User: The target is a cytidyltransferase-like domain-containing protein: MFYKNVSLVTGGFDPIHSGHISYFSRAKDFSDFLVVGINTEEWLTRKKGQYFQSWKERAEIIRHLTMVDAVITVPDDDQGSACGAIAKCLEIADKVIFCNGGDRGKSNTPETDKYGENPRVQFEFGIGGDDKMNSSSWILKGYFDRQRKLLGI

The starting minibinder is: MKLEELSEDAKRGLIAVALEGPGEDYEGEVDLPPRHEKALKEIARQLSLEDIDRLVEEFAKEKGIKDEESIESMKKMLKKLKEEQ

In silico complex, binder last:
Amino acid sequence: MFYKNVSLVTGGFDPIHSGHISYFSRAKDFSDFLVVGINTEEWLTRKKGQYFQSWKERAEIIRHLTMVDAVITVPDDDQGSACGAIAKCLEIADKVIFCNGGDRGKSNTPETDKYGENPRVQFEFGIGGDDKMNSSSWILKGYFDRQRKLLGI
Amino acid sequence: MKLEELSEDAKRGLIAVALEGPGEDYEGEVDLPPRHEKALKEIARQLSLEDIDRLVEEFAKEKGIKDEESIESMKKMLKKLKEEQ
Repeated sequence: MFYKNVSLVTGGFDPIHSGHISYFSRAKDFSDFLVVGINTEEWLTRKKGQYFQSWKERAEIIRHLTMVDAVITVPDDDQGSACGAIAKCLEIADKVIFCNGGDRGKSNTPETDKYGENPRVQFEFGIGGDDKMNSSSWILKGYFDRQRKLLGI
Repeated sequence: MKLEELSEDAKRGLIAVALEGPGEDYEGEVDLPPRHEKALKEIARQLSLEDIDRLVEEFAKEKGIKDEESIESMKKMLKKLKEEQ
């Protein structure tokens, strides 16, 4: 098992926006092979109360981005973690470079608990500069608020 | 067709299929970047079903991919792409 190094990003990407594009491009800089793990509708519903676009719609958009080499499903687990996506990458690559956005902590996550001592998993943080991890939700809320005002409800 | 004749896009496509594993969780398609899909379609067109099996097994051996579900996913994808042409 060995594609040498892969970069992994995970998230809901619901909807995708330019901050995600920057995030993907920066993650790609760590290796020649970028894997994008897309969280399920169930994950989004549990985390955000609902989802905006199906997994299939999100995957269709993301597979067409020029820096993306593979799209995978993040298996949903009880902690809502990316560990299943890391495990998928470890079956194929010698090293997984797991890239985290700018506001993620460097410890006390399920991923660092499971893989923090694994020499085949490299953690990168602060990817993508100024990070608004909830900017998809902020976009949707902004749209909803404007529609409510426009409709008088 | 020999392994060394595979383009980089074809190799990356096979790896992408192997990464997803059993690809039926979301209606049975692995979502490949277009360049990888194109390269795999070209290979599938040239190979018989038996030669697809052999090529995938040789690729998996060279890459150290031992997971049977990943190997079957790669075979299934090439055969599907062949049928769609």

Where does it sit?

Model: Across target strand residues F33 and A70 to T73, and helices carrying W55 to H64 and K88 to I92. All structures and binding effects here are model predictions, and experiments could show otherwise.

User: Take each mutant against the best design so far, with swaps always in the binder. What does A16L/L19G do?

Model: In helix 1, A16 touches target A70, and L19 touches target F33, C89 and I92. Computed binding goes down sharply, with no reliable placement. Leucine may crowd one spot while glycine empties another.

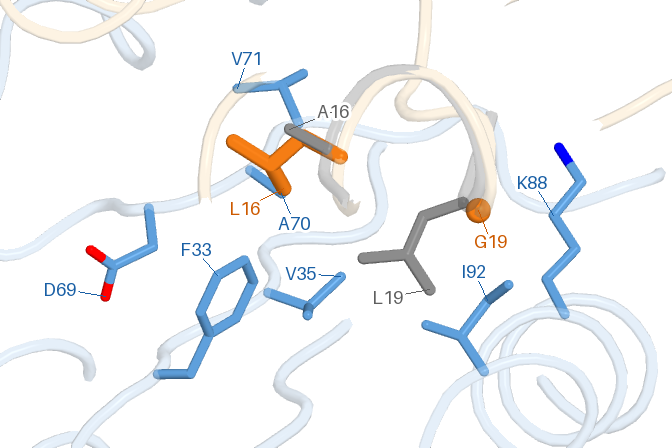
A16L/L19G overlaid on the earlier pose near target F33, A70 and I92, with old side chains gray, new ones orange and target residues blue. These views use one predicted model apiece and draw its polar contacts as dashes; the description keeps to bonds found in a majority of the models.

User: And V30A?

Model: This loop valine has no lasting target contact. Computed binding goes down. Alanine makes none either, but L19 loses target F33 and I65 loses target I92, suggesting an indirect effect.

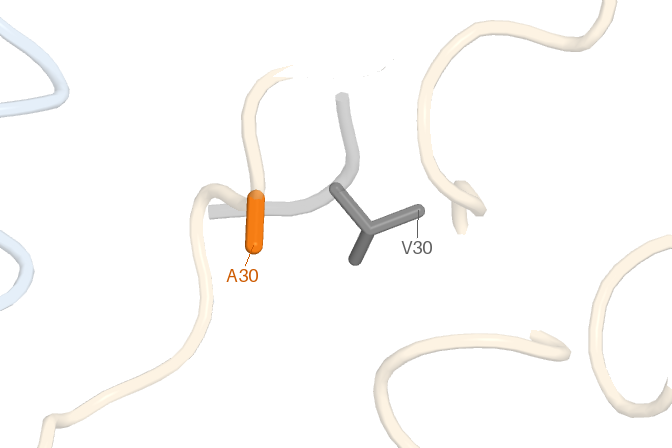
V30A, with no target residue close enough to draw.

User: What about Y26W/P34L?

Model: Loop residue Y26 rests on target W55, and P34, in helix 2, on target H64. The pair sends computed binding down. W26 finds no stable partner, and L34 trades H64 for a backbone hydrogen bond with target R63. Either lost contact could be responsible.

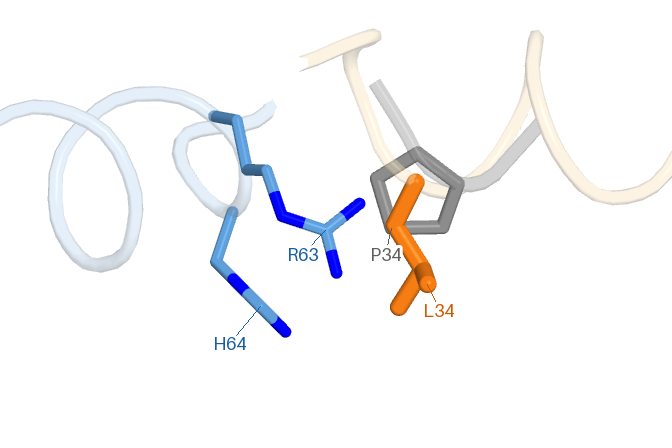
P34L beside target R63 and H64.

User: How does E20F fare?

Model: From helix 1, E20 touches target I72, hydrogen-bonds to T73 and forms a salt bridge with K88. Computed binding goes far down, leaving no trustworthy pose. A bulky ring without polar groups probably suits this spot poorly.

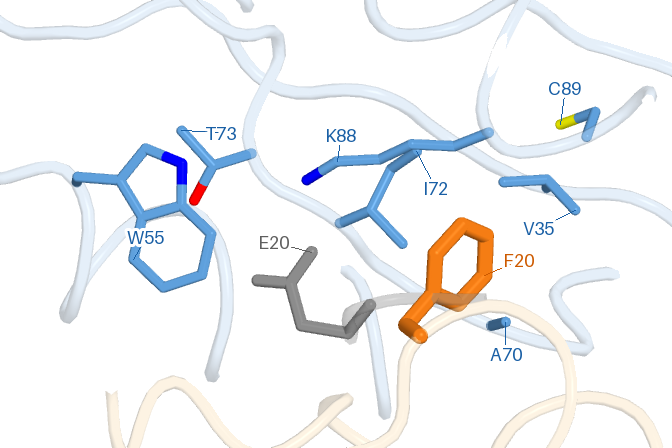
E20F near target I72, T73 and K88.

User: E27V/E37K?

Model: Loop residue E27 pairs with target K56, and E37 in helix 2 with target R63. Computed binding goes down steeply, and the binder's position becomes uncertain. Both salt bridges are forfeited, and lysine may repel R63.

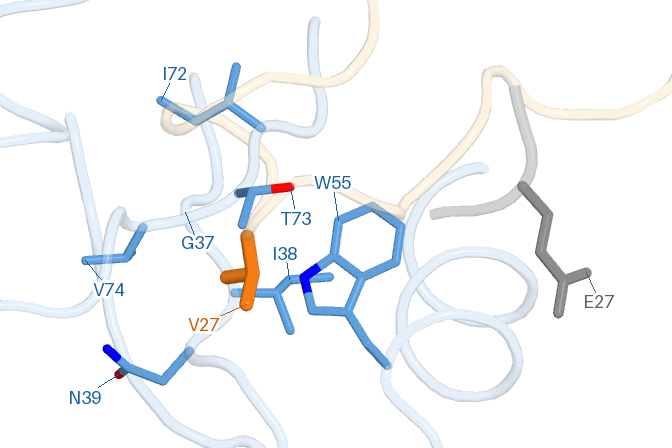
E27V overlaid on the earlier pose near target W55, I72 and T73.

User: What happens with H36Y?

Model: H36, in helix 2, lies against target D69 and hydrogen-bonds to its backbone. Computed binding goes up, making this the best design so far. Tyrosine still covers D69 and now bonds to its side chain, plausibly a better match, although E20 loses its bonds to the target's T73 and K88 side chains.

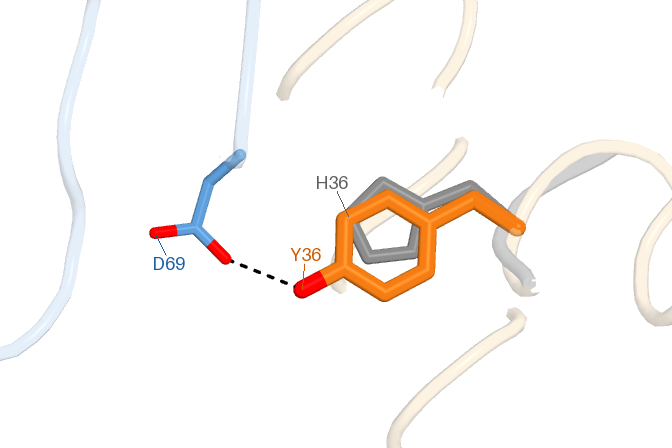
H36Y beside target D69.

User: And L19V/D31L?

Model: L19 touches target F33, C89 and I92, while loop residue D31 meets target W55 and A59, near the like-charged E60. Up goes computed binding, and both swaps carry forward. V19 gives up F33 but adds target I72 and K88, L31 keeps A59, and E20 regains its lost bonds. Better fit or relieved repulsion could explain it.

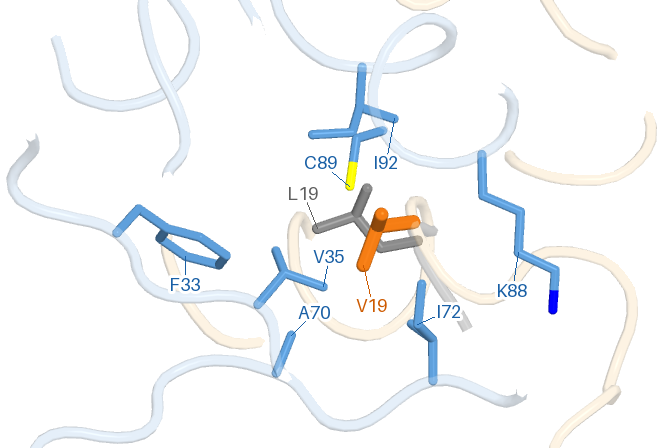
L19V among target F33, I72, K88, C89 and I92.

User: What does E8R/P33F do?

Model: E8, in helix 1, has no regular partner, and loop residue P33 touches target D69. Computed binding goes down heavily, with no dependable pose. Losing proline's rigidity or reversing the charge might be responsible.

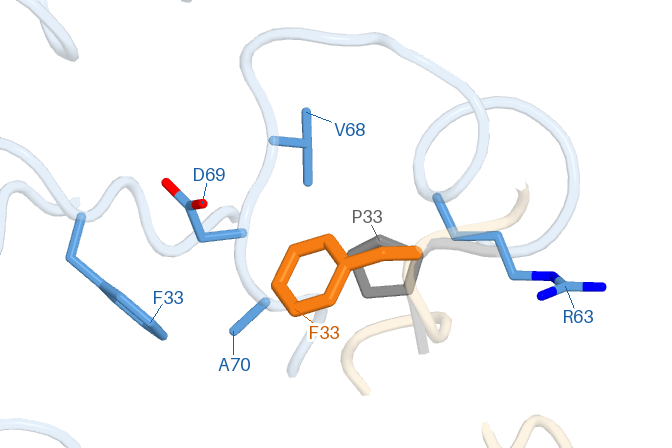
P33F overlaid on the earlier pose near target R63, D69 and A70.

User: E8V/E27D?

Model: Neither glutamate holds a steady target contact at this stage. Computed binding goes far down, and no convincing complex forms. The contacts don't explain why.

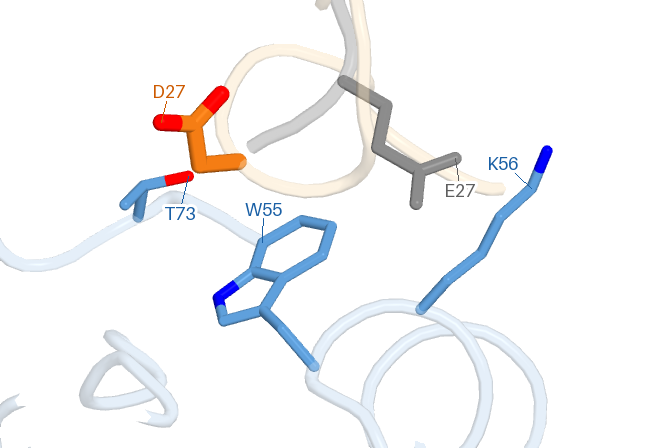
E27D overlaid on the earlier pose near target W55, K56 and T73.

User: How about E29D?

Model: This loop glutamate forms a salt bridge with target K56. Computed binding holds about level, and the swap is not kept. The shorter aspartate loses the bridge, which therefore seems dispensable.

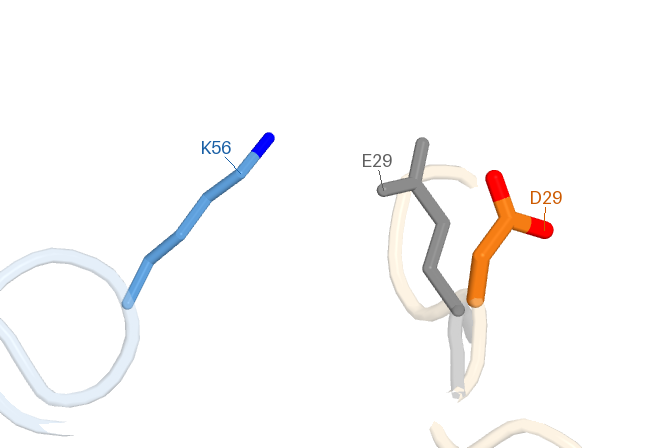
E29D near target K56.

User: And I15L/K63Q?

Model: I15 in helix 1 touches target F2, F33 and I92, while K63 in helix 3 only grazes target M1. Computed binding goes up, giving a new best design so far. L15 exchanges F2 for target Y3, and Q63 hydrogen-bonds to the target backbone at F2, Y3 and I92. Binder L3 and E8 also engage the target's N-terminus. Securing that segment probably helps, though neither swap is tested alone.

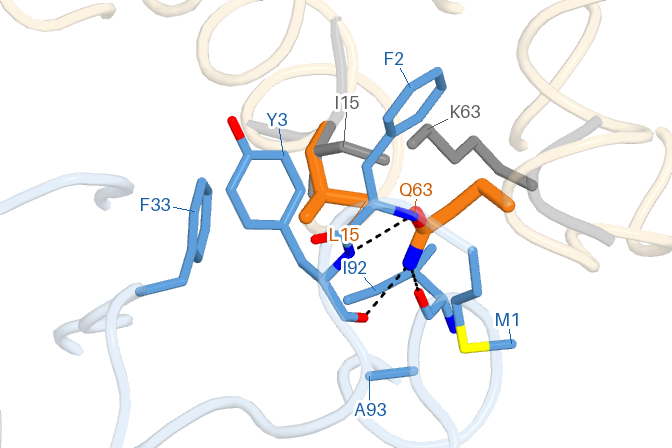
I15L/K63Q among target F2, Y3, F33 and I92.

User: What about K11D/E29L?

Model: K11 in helix 1 leans on target F2, and E29 pairs with target K56. Computed binding goes down sharply, without a credible pose. Since E29D sheds that bridge harmlessly, suspicion falls on aspartate's poor match to F2, though leucine could contribute.

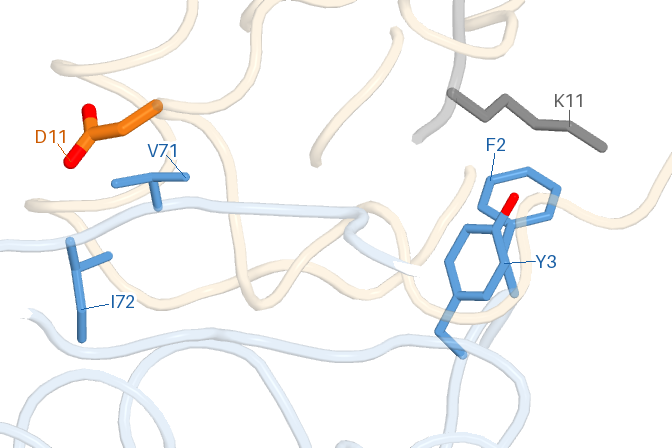
K11D overlaid on the earlier pose near target F2 and Y3.

User: A16Y/G64Y?

Model: A16 sits against target A70, and loop residue G64 brushes target M1. Computed binding goes a long way down, and placement is unreliable. Either ring may be too large for the space.

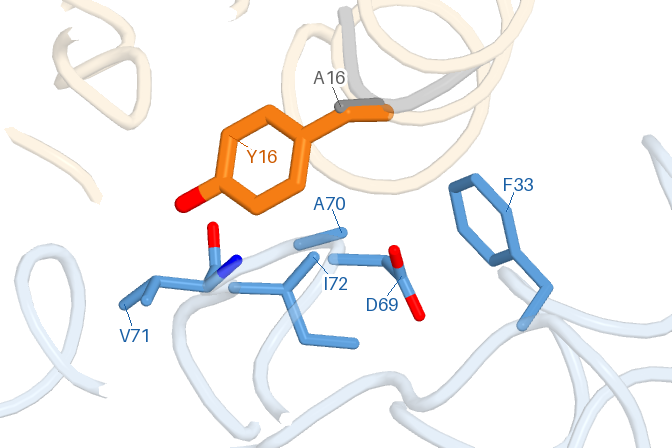
A16Y overlaid on the earlier pose near target F33, A70 and I72.

User: How does E29R/E62G fare?

Model: E29 pairs with target K56, while E62 in helix 3 hydrogen-bonds to target M1 and touches F2. Computed binding barely moves, so neither swap stays. R29 bridges to target E60 but sits near the positive K56 and R63, and G62 retains only a backbone bond to M1. Gains and losses may cancel.

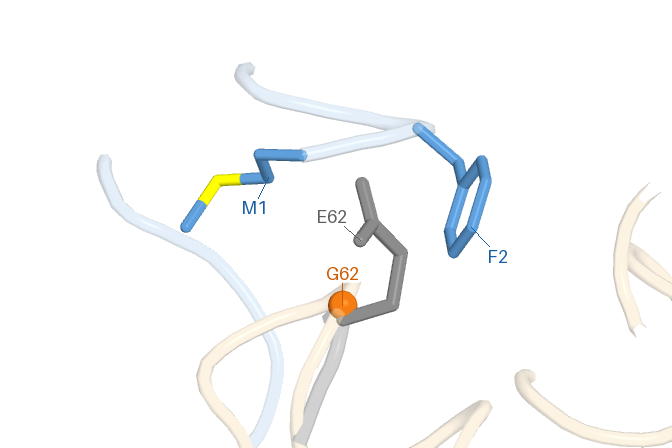
E62G beside target M1 and F2.

User: And A16Q?

Model: The alanine again faces target A70. Computed binding goes down drastically, with no settled pose. This lone swap, alongside the leucine and tyrosine mutants, suggests there is room for only a small side chain.

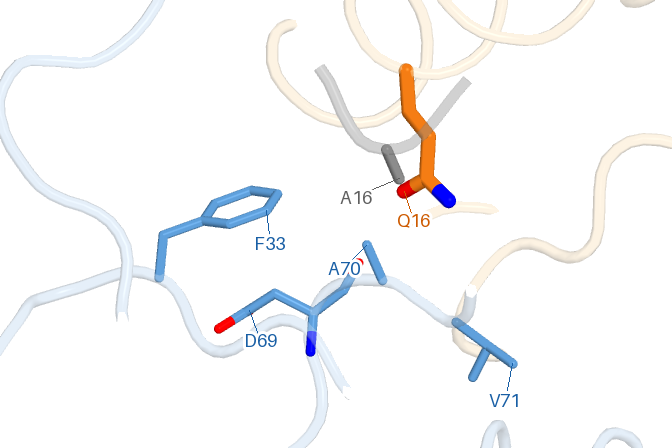
A16Q near target F33, D69 and A70.

User: What happens with E8K/Y36E?

Model: E8 now hydrogen-bonds to target Y3, and Y36 to target D69. Computed binding goes far down, leaving the pose in doubt. Glutamate probably repels D69. However, every mutant replacing E8 fares this way, always alongside another swap, so E8 may matter too.

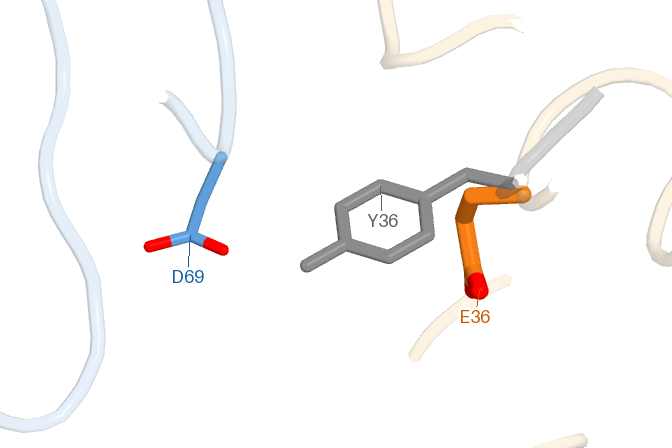
Y36E beside target D69.

User: R12K?

Model: From helix 1, R12 touches target Y3 and F33, bonds to D32's backbone, lies near K28 and forms a salt bridge with D69. Computed binding is essentially unchanged, and arginine stays. Lysine preserves everything but the bridge, suggesting that pairing is optional.

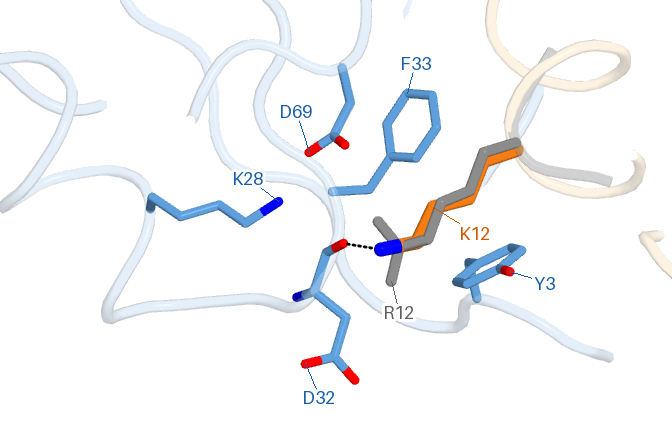
R12K among target Y3, K28, D32, F33 and D69.

User: What about Q63M/I65K?

Model: Q63 bonds to the target backbone at F2, Y3 and I92, and loop residue I65 touches target I92. Down goes computed binding. M63 merely skims target M1 and F2, while K65 pairs with target E91. That salt bridge apparently cannot replace the lost hydrogen bonds and nonpolar contact.

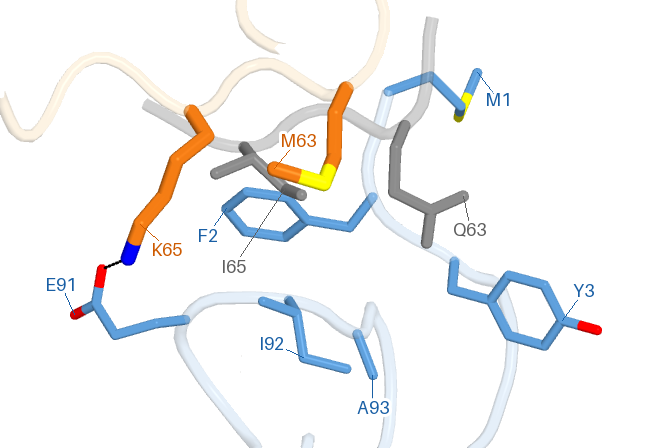
Q63M/I65K near target M1, F2, E91 and I92.

User: And L31Y/R35T?

Model: L31 touches target A59, while R35 in helix 2 bonds to target T66's backbone and pairs with D69. Computed binding stays about the same, and the mutant is set aside. Y31 spreads over the target helix from W55 to R63 and reaches V71, but T35 loses contact and E20 loses its polar bonds, perhaps offsetting that gain.

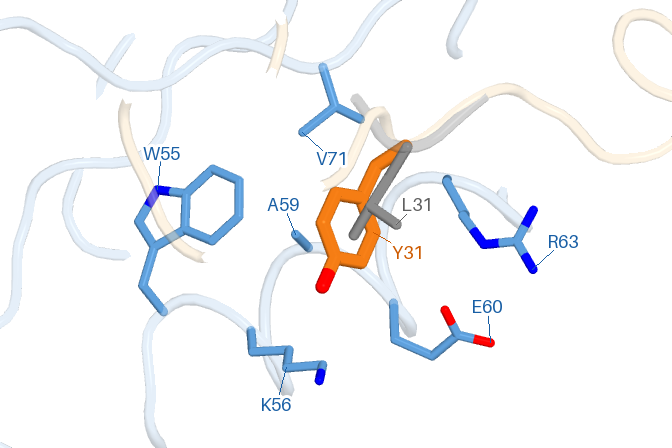
L31Y against target W55, A59, R63 and V71.

User: Which design is best overall?

Model: The one carrying I15L/L19V/D31L/H36Y/K63Q, with a confidently modelled interface and predicted binding far above the start: MKLEELSEDAKRGLLAVAVEGPGEDYEGEVLLPPRYEKALKEIARQLSLEDIDRLVEEFAKEQGIKDEESIESMKKMLKKLKEEQ

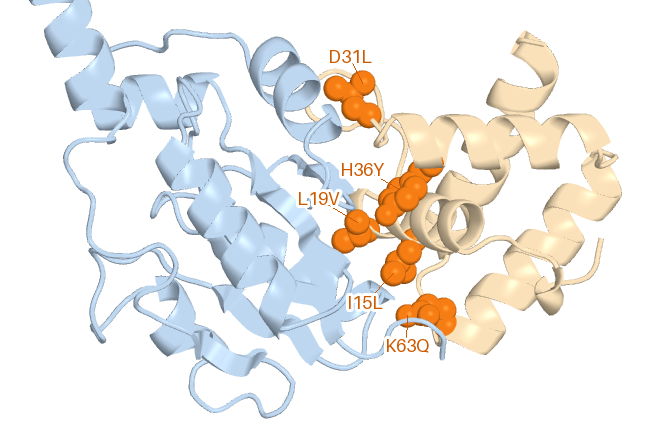
The final complex, with the target pale blue, the binder pale orange and side chains that differ from the start as orange spheres.

User: What does this target want from a binder?

Model: The predictions favor a nonpolar center, with binder L15 and V19 over the target's F33, I72 and I92 patch, I65 beside I92, and a small A16 against target A70. Around it, they favor polar partners: E20 for target T73 and K88, Y36 for target D69, and Q63 for exposed target backbone. Leucine at binder 31 suits target A59, though support for positions 15, 19, 31, 63 and 65 comes from paired swaps. Binder positions 12 and 29 tolerate conservative changes.

They disfavor bulk at binder 16 and phenylalanine at 20, and probably an acid at 36 or a positive charge at 37. They also caution against trimming V30 or replacing E8, since even residues with little target contact may support the fit.